# Nanobody substitutions against a metal-dependent transcriptional regulator

The target is a metal-dependent transcriptional regulator from Bacillota.

Target sequence: MGKYTKAEEDYLEAIYMLGGADGGVQSVAVSVKLGVSKPAVNMATNDLAKKGLIEKQRYGDLTLTKEGRAVAEEVYARHTLLKQLLIYIGVSEETAENDCCKIEHTLSAETVEKLRGLKEKLGF

Starting nanobody, numbered sequentially rather than by an antibody scheme: QVQLQESGGGLVQAGGSLRLSCAVSGITSSNYYAYWYRQAPGKQRELVAIILDDGNIYYADSAKGRFTISRDNTKNTVYLQMDNLKPEDTAVYYCNAVYDGRTYWGQGTQVTVSS

Folding the sequences together gives this model.
């Protein structure tokens, strides 16, 4: 079972996808990516910073800590795997994105690993 | 390897227009986020515009109504159309892309707006 909520994982994944492990990410980019208000981003990122998952840099840039990066990379890998599998079976890109976002937090580690093996077997 | 190359900068009179281009190589899909930043001498680099892989766009207040970010996925190129330029827009403009969690920067292109 994951230690963090879906919302926390979504924020960490978004920060990672926006480059937060490689450099600073502006909170406005997170707001645009997730479609949430700037105050909501500020509240969520304050909570993540208290948990040691991100750091708030000078001028509002966000960076992932080592621990935050580990969580974000796992969520991102799961997201990518699920989306690729859905597209492979013929799901449209938009539907695949929406559906993988709904399911990526709910699957057991066993199921994810078996799906990863399936993708490798299929060779795509 | 991912490379970004800006072009289209130069000297222009106030009120004029320029179109900046950012050619992206080393990424074969459209699933990257693109940004334009600018940095005037002695100032901190500032965000100008964002275009995400789904087409969602953000403009900084200084750019709203005058600048337009766009992308052509068939040419793998990101653009910044700058209209009604002001001397205050003088800066080095940088293209920035984020792909697979990694950040890439171009070398920048100089835009100089004379009064």
């Amino acid at each position: 079972m994951g230690k963090y909520t879906k919302a926390e994982e979504d924020y960490l994944e978004a920060i990672y996808m926006l480059g937060g492990a490689d450099g600073g990410v502006q909170s406005v980019a997170v707001s645009v990516k997730l479609g949430v208000s700037k105050p909501a981003v500020n509240m969520a990122t304050n909570d993540l910073a208290k948990k040691g998952l991100i750091e708030k840099q000078r001028y509002g840039d966000l960076t992932l800590t080592k621990e935050g990066r580990a969580v974000a990379e796992e969520v991102y890998a799961r997201h990518t795997l699920l989306k690729q599998l859905l597209i492979y079976i013929g799901v449209s890109e938009e539907t695949a994105e929406n559906d993988c976002c709904k399911i990526e937090h709910t699957l057991s580690a066993e199921t994810v690993e078996k799906l990863r093996g399936l993708k490798e077997k299929l060779g795509f | 390897q991912v490379q970004l190359q800006e072009s289209g900068g130069g000297l222009v009179q106030a009120g004029g227009s320029l179109r900046l281009s950012c050619a992206v190589s080393g990424i074969t899909s459209s699933n990257y986020y693109a940004y334009w930043y600018r940095q005037a001498p002695g100032k901190q680099r500032e965000l100008v515009a964002i275009i995400l892989d789904d087409g969602n766009i953000y403009y900084a207040d200084s750019a709203k109504g005058r600048f337009t970010i766009s992308r052509d996925n068939t040419k793998n190129t990101v653009y910044l159309q700058m209209d009604n330029l002001k001397p205050e827009d003088t800066a080095v403009y940088y293209c920035n892309a984020v792909y697979d969690g990694r950040t890439y920067w171009g070398q920048g292109t100089q835009v100089t707006v004379s009064s």

Nothing here is measured in a lab: the structures are predicted, and each outcome reflects how a model scores the interface.

## Round 1: L52V+Y58R

Both substitutions fall in the binder's CDR2. In the starting design, our first baseline, L52 rests against target V32 and K33, and Y58 against target V28 and V32.

The pair brings a large predicted loss, and the model can no longer place the binder with confidence. Shortening the leucine and trading the ring for a charged chain may strip the cover from a hydrophobic patch, though we cannot tell which change matters more.

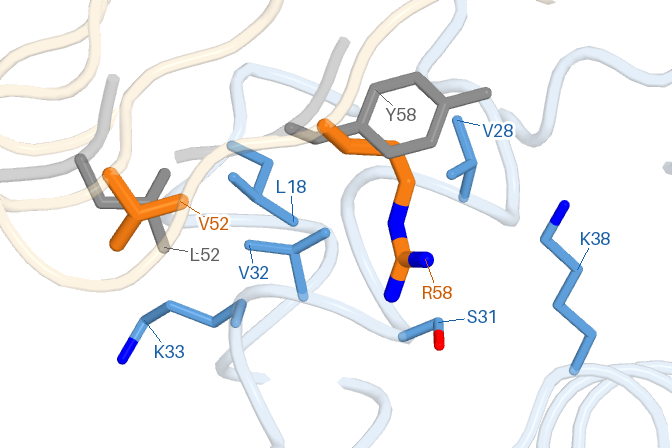
L52V+Y58R near target V28, V32 and K33, with old side chains in gray, new ones in orange and target residues in blue. The close-ups each come from a single predicted structure, whose polar contacts are dashed; the text counts only contacts that most of the models share.

## Round 2: T103Y

Binder T103, in CDR3, leans on target D22 and hydrogen-bonds to it through the backbone.

Tyrosine ranks lower. It keeps both interactions, touches target G19, and adds hydrogen bonds to the backbone of target L18 and G24. These extra contacts do not explain the loss, although a rigid ring may be awkward to fit against this loop.

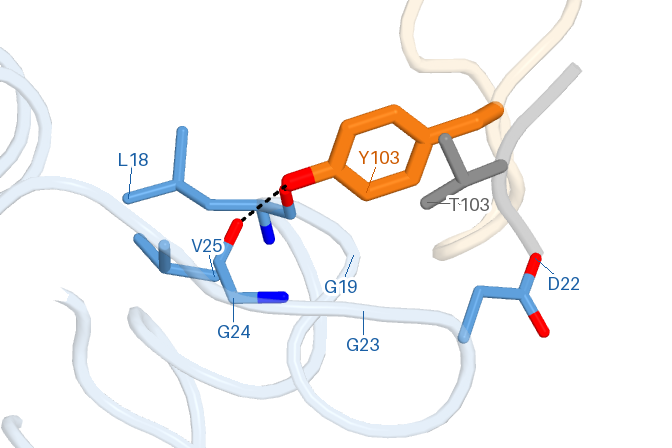
T103Y beside target L18, G19, D22 and G24.

## Round 3: T103Q

The same threonine, whose only partner is target D22, now becomes glutamine.

This is a predicted gain, and T103Q enters the baseline. Q103 preserves the backbone bond to D22, hydrogen-bonds to the backbone of target G19 and G24, and lies against G19 and G23. Binder R102 also forms a salt bridge with target D22. Glycines leave their main chain accessible, which probably suits a slender, flexible side chain ending in an amide.

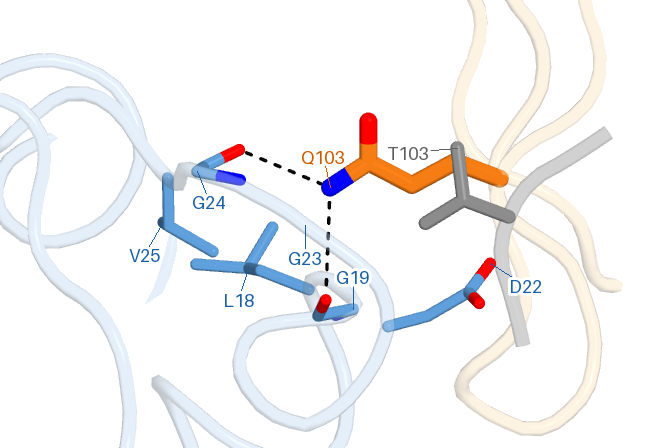
T103Q with target G19, D22, G23 and G24.

## Round 4: V98Q

Binder V98, also in CDR3, makes a hydrophobic contact with target L18.

The variant ranks far lower than the baseline. Q98 still touches L18 and hydrogen-bonds to its backbone, and binder G101 gains a main-chain bond to target A21, but binder Q103 loses its contact with target G23. The site seems to need a compact nonpolar residue, and the new bonds may not repay the cost of accommodating a longer, polar one.

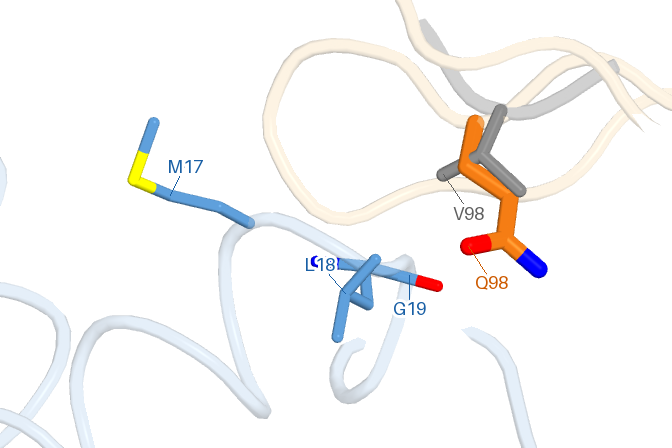
V98Q next to target M17, L18 and G19.

## Round 5: G101L

With no side chain, binder G101 in CDR3 only grazes target Y16, M17, G19 and D22.

Leucine is predicted to be helpful and is carried forward. It settles against target Y16 and Y76, plausibly covering aromatic surface that glycine leaves bare. The gain comes despite three lost interactions: binder Y33 with target M17, the hydrogen bond from binder D100 to target Y76, and the salt bridge from binder R102 to target D22.

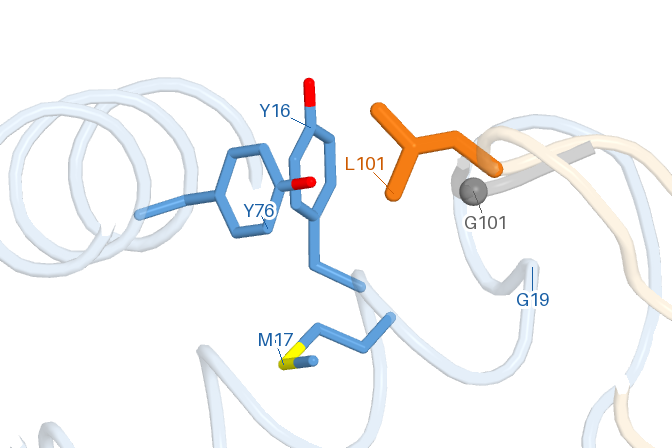
G101L with target Y16, M17, G19 and Y76.

## Round 6: L101R

Arginine now replaces the binder leucine that lies against target Y16 and Y76.

The two rank about level, so the baseline keeps L101. R101 contacts both tyrosines and target M17, and hydrogen-bonds to Y16. Its long side chain can probably cover the rings much as leucine does, with no evident benefit from the charge or the extra bond.

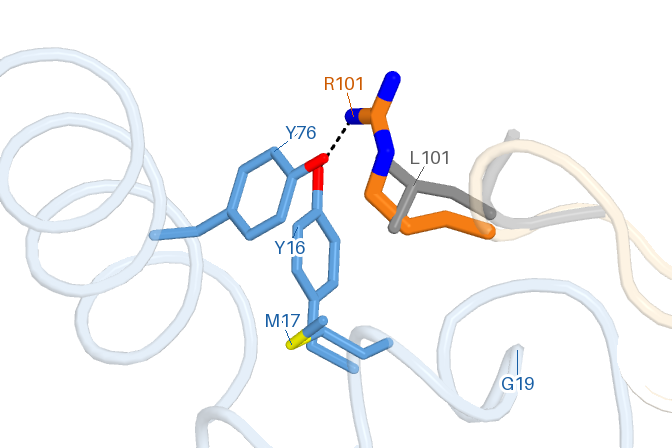
L101R among target Y16, M17 and Y76.

## Round 7: N31I+Y58W

Binder N31, in CDR1, has no lasting contact with the target, while Y58 in CDR2 sits on target V28 and V32.

The double substitution is superior by the score, and both changes join the baseline. I31 reaches target E93 and E97, and W58 covers the same two valines as the tyrosine. Binder Y33 regains target M17, binder I50 picks up target V28, and binder D53 comes close to the like-charged target E97.

Isoleucine may be using the nonpolar stems of the glutamates, and tryptophan may cover the valines more fully. Because they arrive together, neither can take the credit alone.

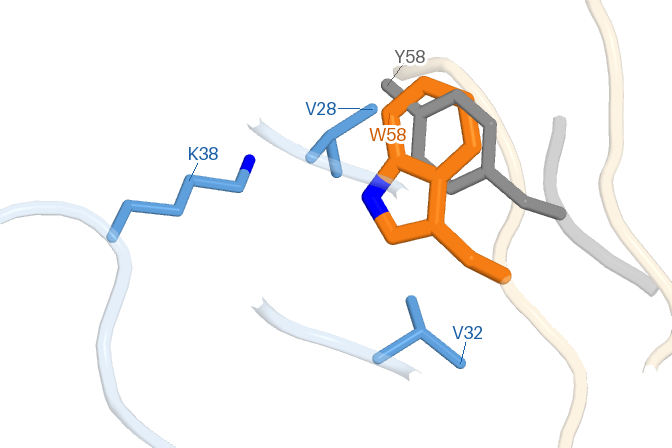
Y58W beside target V28, V32 and K38.

## Round 8: S29L

Binder S29 lies in CDR1 at the edge of the interface, just brushing target E93.

Leucine here is predicted to be harmful. It finds no stable partner, and binder I31 loses its contact with target E93. The larger side chain may disturb the loop that positions I31.

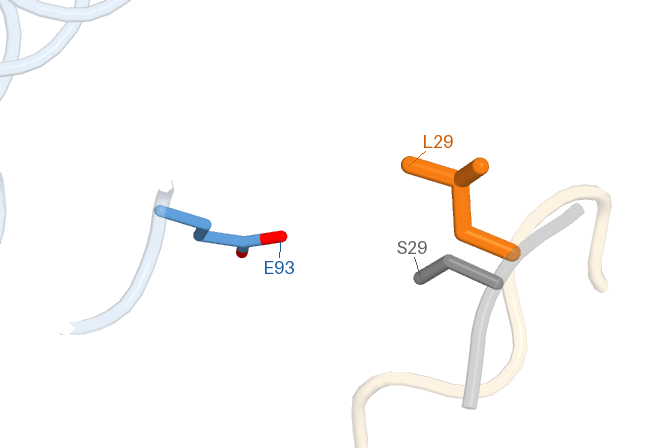
S29L and target E93.

## Round 9: Y33F

In the baseline, Y33 of the binder's CDR1 rests on target M17 and L18 and hydrogen-bonds to target K33. Phenylalanine removes only its hydroxyl.

The substitution is predicted to be harmless but offers no gain, so Y33 stays. F33 touches all three target residues without the hydrogen bond, which suggests that the ring does most of the work.

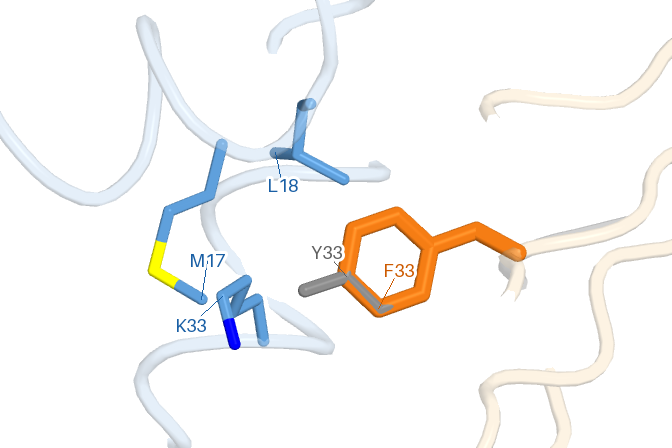
Y33F against target M17, L18 and K33.

## Round 10: I31V

Binder I31, which contacts target E93 and E97, is shortened by one carbon.

The ranking hardly moves, and the baseline retains isoleucine. V31 touches target E94 and E97, while binder S29 takes up the contact with target E93. Either branched hydrophobic residue appears able to sit along this acidic stretch of helix.

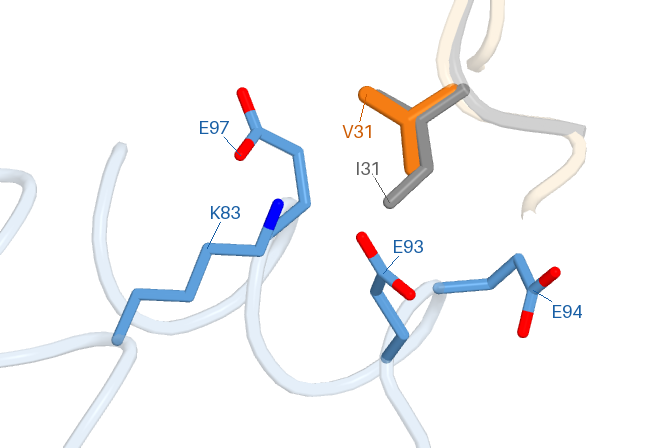
I31V near target E93, E94 and E97.

## Round 11: Y33R

Arginine takes the place of binder Y33, the ring that covers target M17 and L18 and bonds to target K33.

The result is a predicted loss. R33 forms a salt bridge with target E97, hydrogen-bonds to the backbone of M17 and still touches L18. However, it gives up the packing on M17 and brings a positive charge near target K33. Since phenylalanine is tolerated, the missing ring and the charge repulsion are likelier causes than the missing hydroxyl.

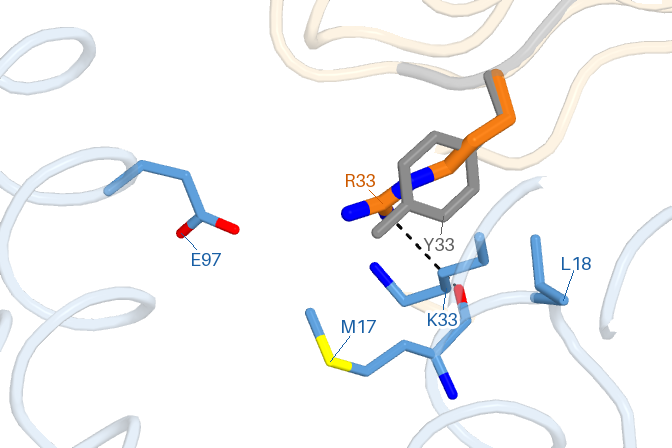
Y33R with target M17, L18, K33 and E97.

## Round 12: Y35K

Binder Y35, at the end of CDR1, lies against target A29.

With lysine, the design is inferior by the score. K35 hydrogen-bonds to target Q26 instead, and the contacts of CDR1 rearrange. Binder I31 leaves target E93 and E97, binder Y33 leaves target M17, and binder Y32 comes in to touch M17 and hydrogen-bond to target K33. The tyrosine at 35 may therefore help set how the whole loop meets the target.

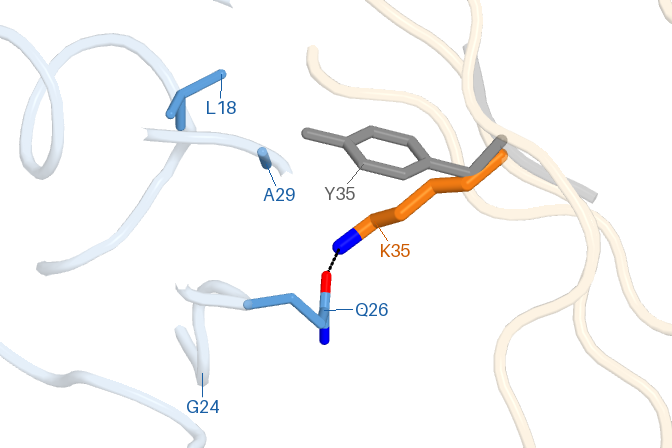
Y35K near target L18, Q26 and A29.

## Round 13: I31D+L101P

Two hydrophobic binder residues change together. I31 contacts target E93 and E97, and L101 now spans target Y16, M17 and Y76.

This combination ranks lower. D31 makes no persistent contact, and P101 keeps Y16 and M17 but misses Y76. Binder I50 also loses target V28, and binder D53 is no longer close to target E97. The glutamates may repel aspartate, and proline may be too short or too constrained, but the two effects cannot be separated.

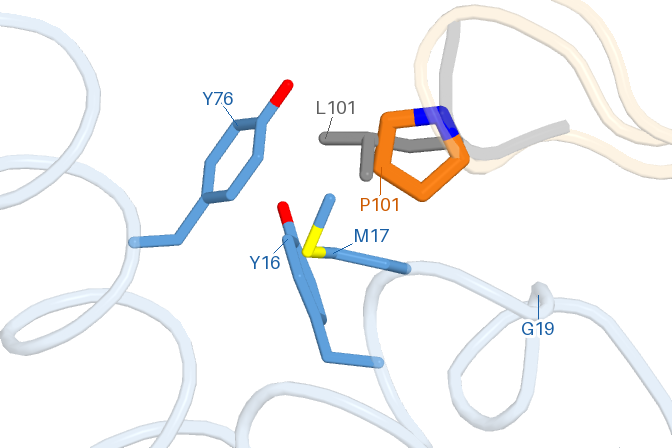
L101P with target Y16, M17 and Y76.

## Round 14: Y35T

Binder Y35, the partner of target A29, is exchanged for a small polar residue.

Threonine is predicted to be harmful. It has no steady hold on the target, and CDR1 shifts as it does with lysine: binder I31 and Y33 lose the same contacts, while binder Y32 engages target M17 and K33. Seeing this with an uncharged residue suggests that the cause is removal of the tyrosine.

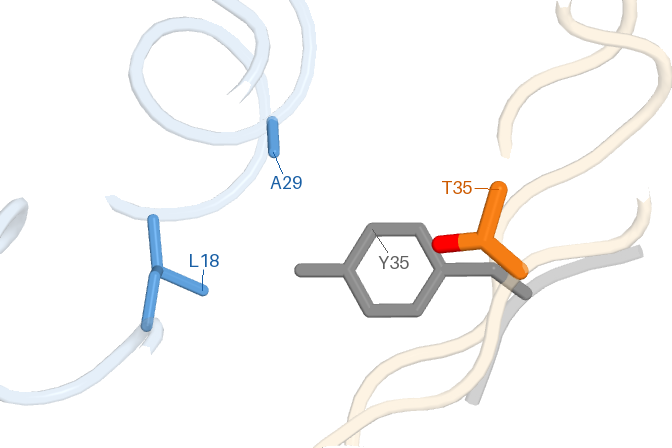
Y35T alongside target L18 and A29.

## Round 15: Y35L

Leucine offers a nonpolar replacement for the binder's Y35 ring over target A29.

The design ranks lower than the baseline. L35 makes no sustained target contact, and the same CDR1 rearrangement follows, with binder Y32 now touching target L18 as well. Charged, polar and aliphatic replacements all fall short, so the size or flat shape of tyrosine probably matters.

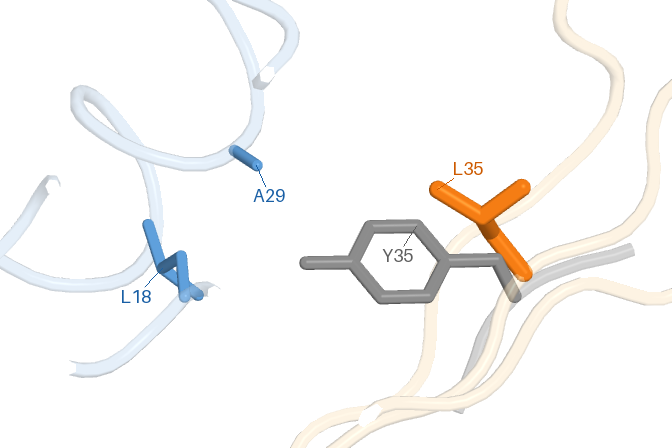
Y35L alongside target L18 and A29.

## Round 16: V98W

Binder V98, in contact with target L18, becomes the much bulkier tryptophan.

The predicted loss is large, and no reliable binding arrangement emerges, so there are no new contacts to read. Both glutamine and tryptophan are bigger than valine and both do badly, which points to limited room at this site.

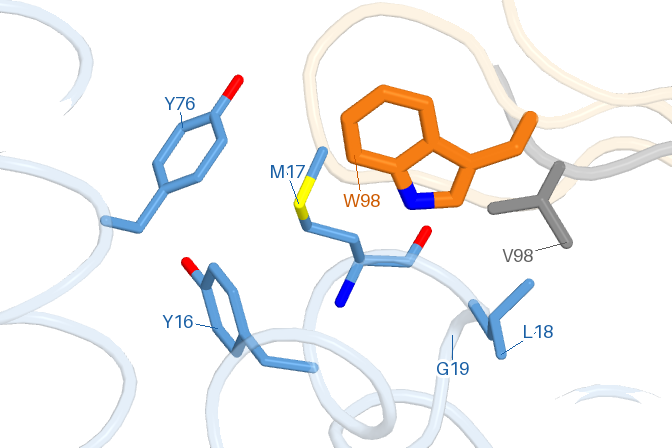
V98W with target Y16, M17, L18 and Y76.

## Round 17: S29G

Binder S29, which makes only a glancing contact with target E93, loses its side chain.

Glycine is inferior by the score. It has no regular contact with the target, and binder I31 loses both target E93 and E97. Enlarging and removing the side chain each unsettle I31, so serine may help hold the shape of CDR1.

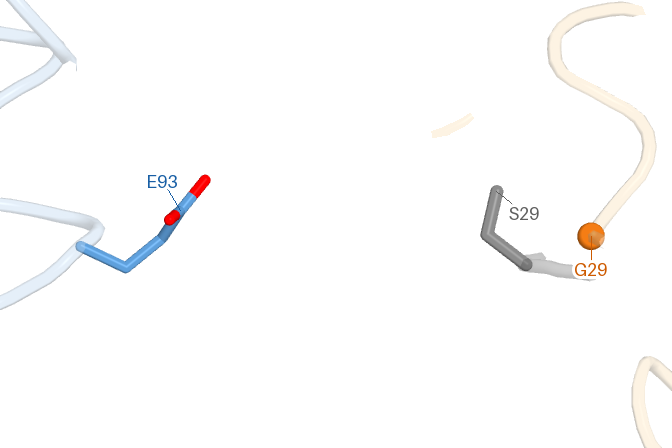
S29G and target E93.

## Round 18: Q103W

Binder Q103 hydrogen-bonds to the backbone of target G19 and G24, touches G23, and uses its own backbone to bond to D22.

Tryptophan gives a predicted loss. It spreads over target G19, D22, G23 and V25 and keeps the bonds to G19 and D22, but the bond to G24 disappears, and binder I31 loses target E93. Tyrosine reaches G24 and still ranks lower, so aromatic bulk seems a better common explanation than any one missing bond.

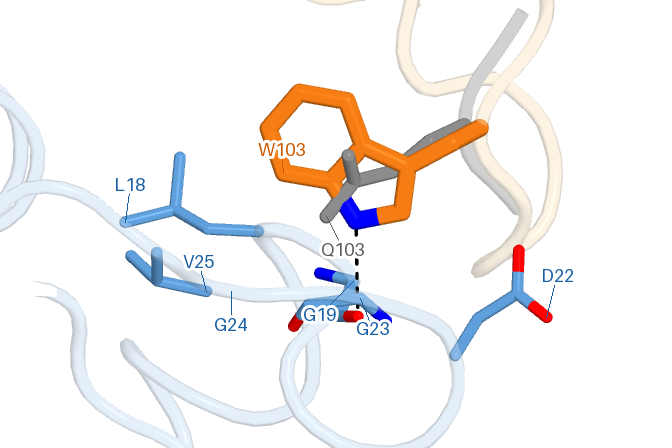
Q103W against target G19, D22, G23, G24 and V25.

## The resulting design

The best design is the baseline set in round 7, carrying N31I+Y58W+G101L+T103Q. It ranks far higher than the starting nanobody, and its interface is predicted with confidence.

Final sequence: QVQLQESGGGLVQAGGSLRLSCAVSGITSSIYYAYWYRQAPGKQRELVAIILDDGNIWYADSAKGRFTISRDNTKNTVYLQMDNLKPEDTAVYYCNAVYDLRQYWGQGTQVTVSS

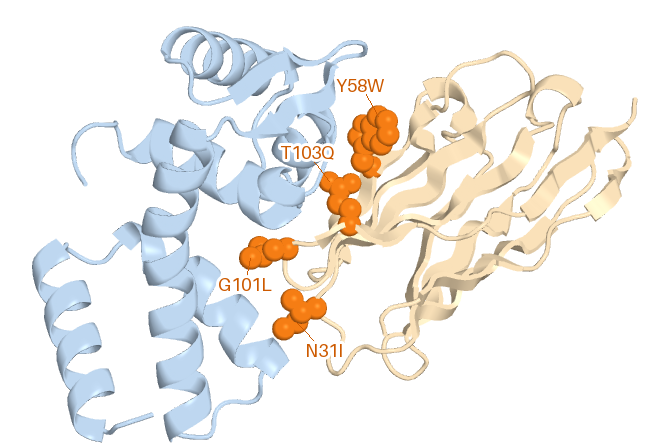
The final complex, with the target in pale blue, the binder in pale orange and the side chains that differ from the start as orange spheres.

## What this target wants from a binder

The predictions favor close nonpolar packing around target M17 and L18, supplied by a compact valine at binder 98 and a ring, tyrosine or phenylalanine, at 33. Binder 101 does best with a side chain that reaches both target Y16 and Y76, as leucine and arginine do. The target loop from G19 to G24 favors a flexible hydrogen-bonding partner, glutamine at binder 103.

Along target V28, A29 and V32, the favored design has Y35, I50, L52 and W58, although only position 35 is tested alone. Isoleucine or valine at binder 31 suits the glutamates around target E97, apparently supported by serine at 29. Framework Q44 and L47 contact target Y59 and Q26, respectively, but remain untested.

The predictions argue against larger residues at binder 98, aromatics at 103, arginine at 33, and the replacements tried at 29 and 35. They also disfavor L52V+Y58R and I31D+L101P as pairs. An added hydrogen bond or salt bridge does not by itself improve predicted binding here, particularly when it costs existing packing.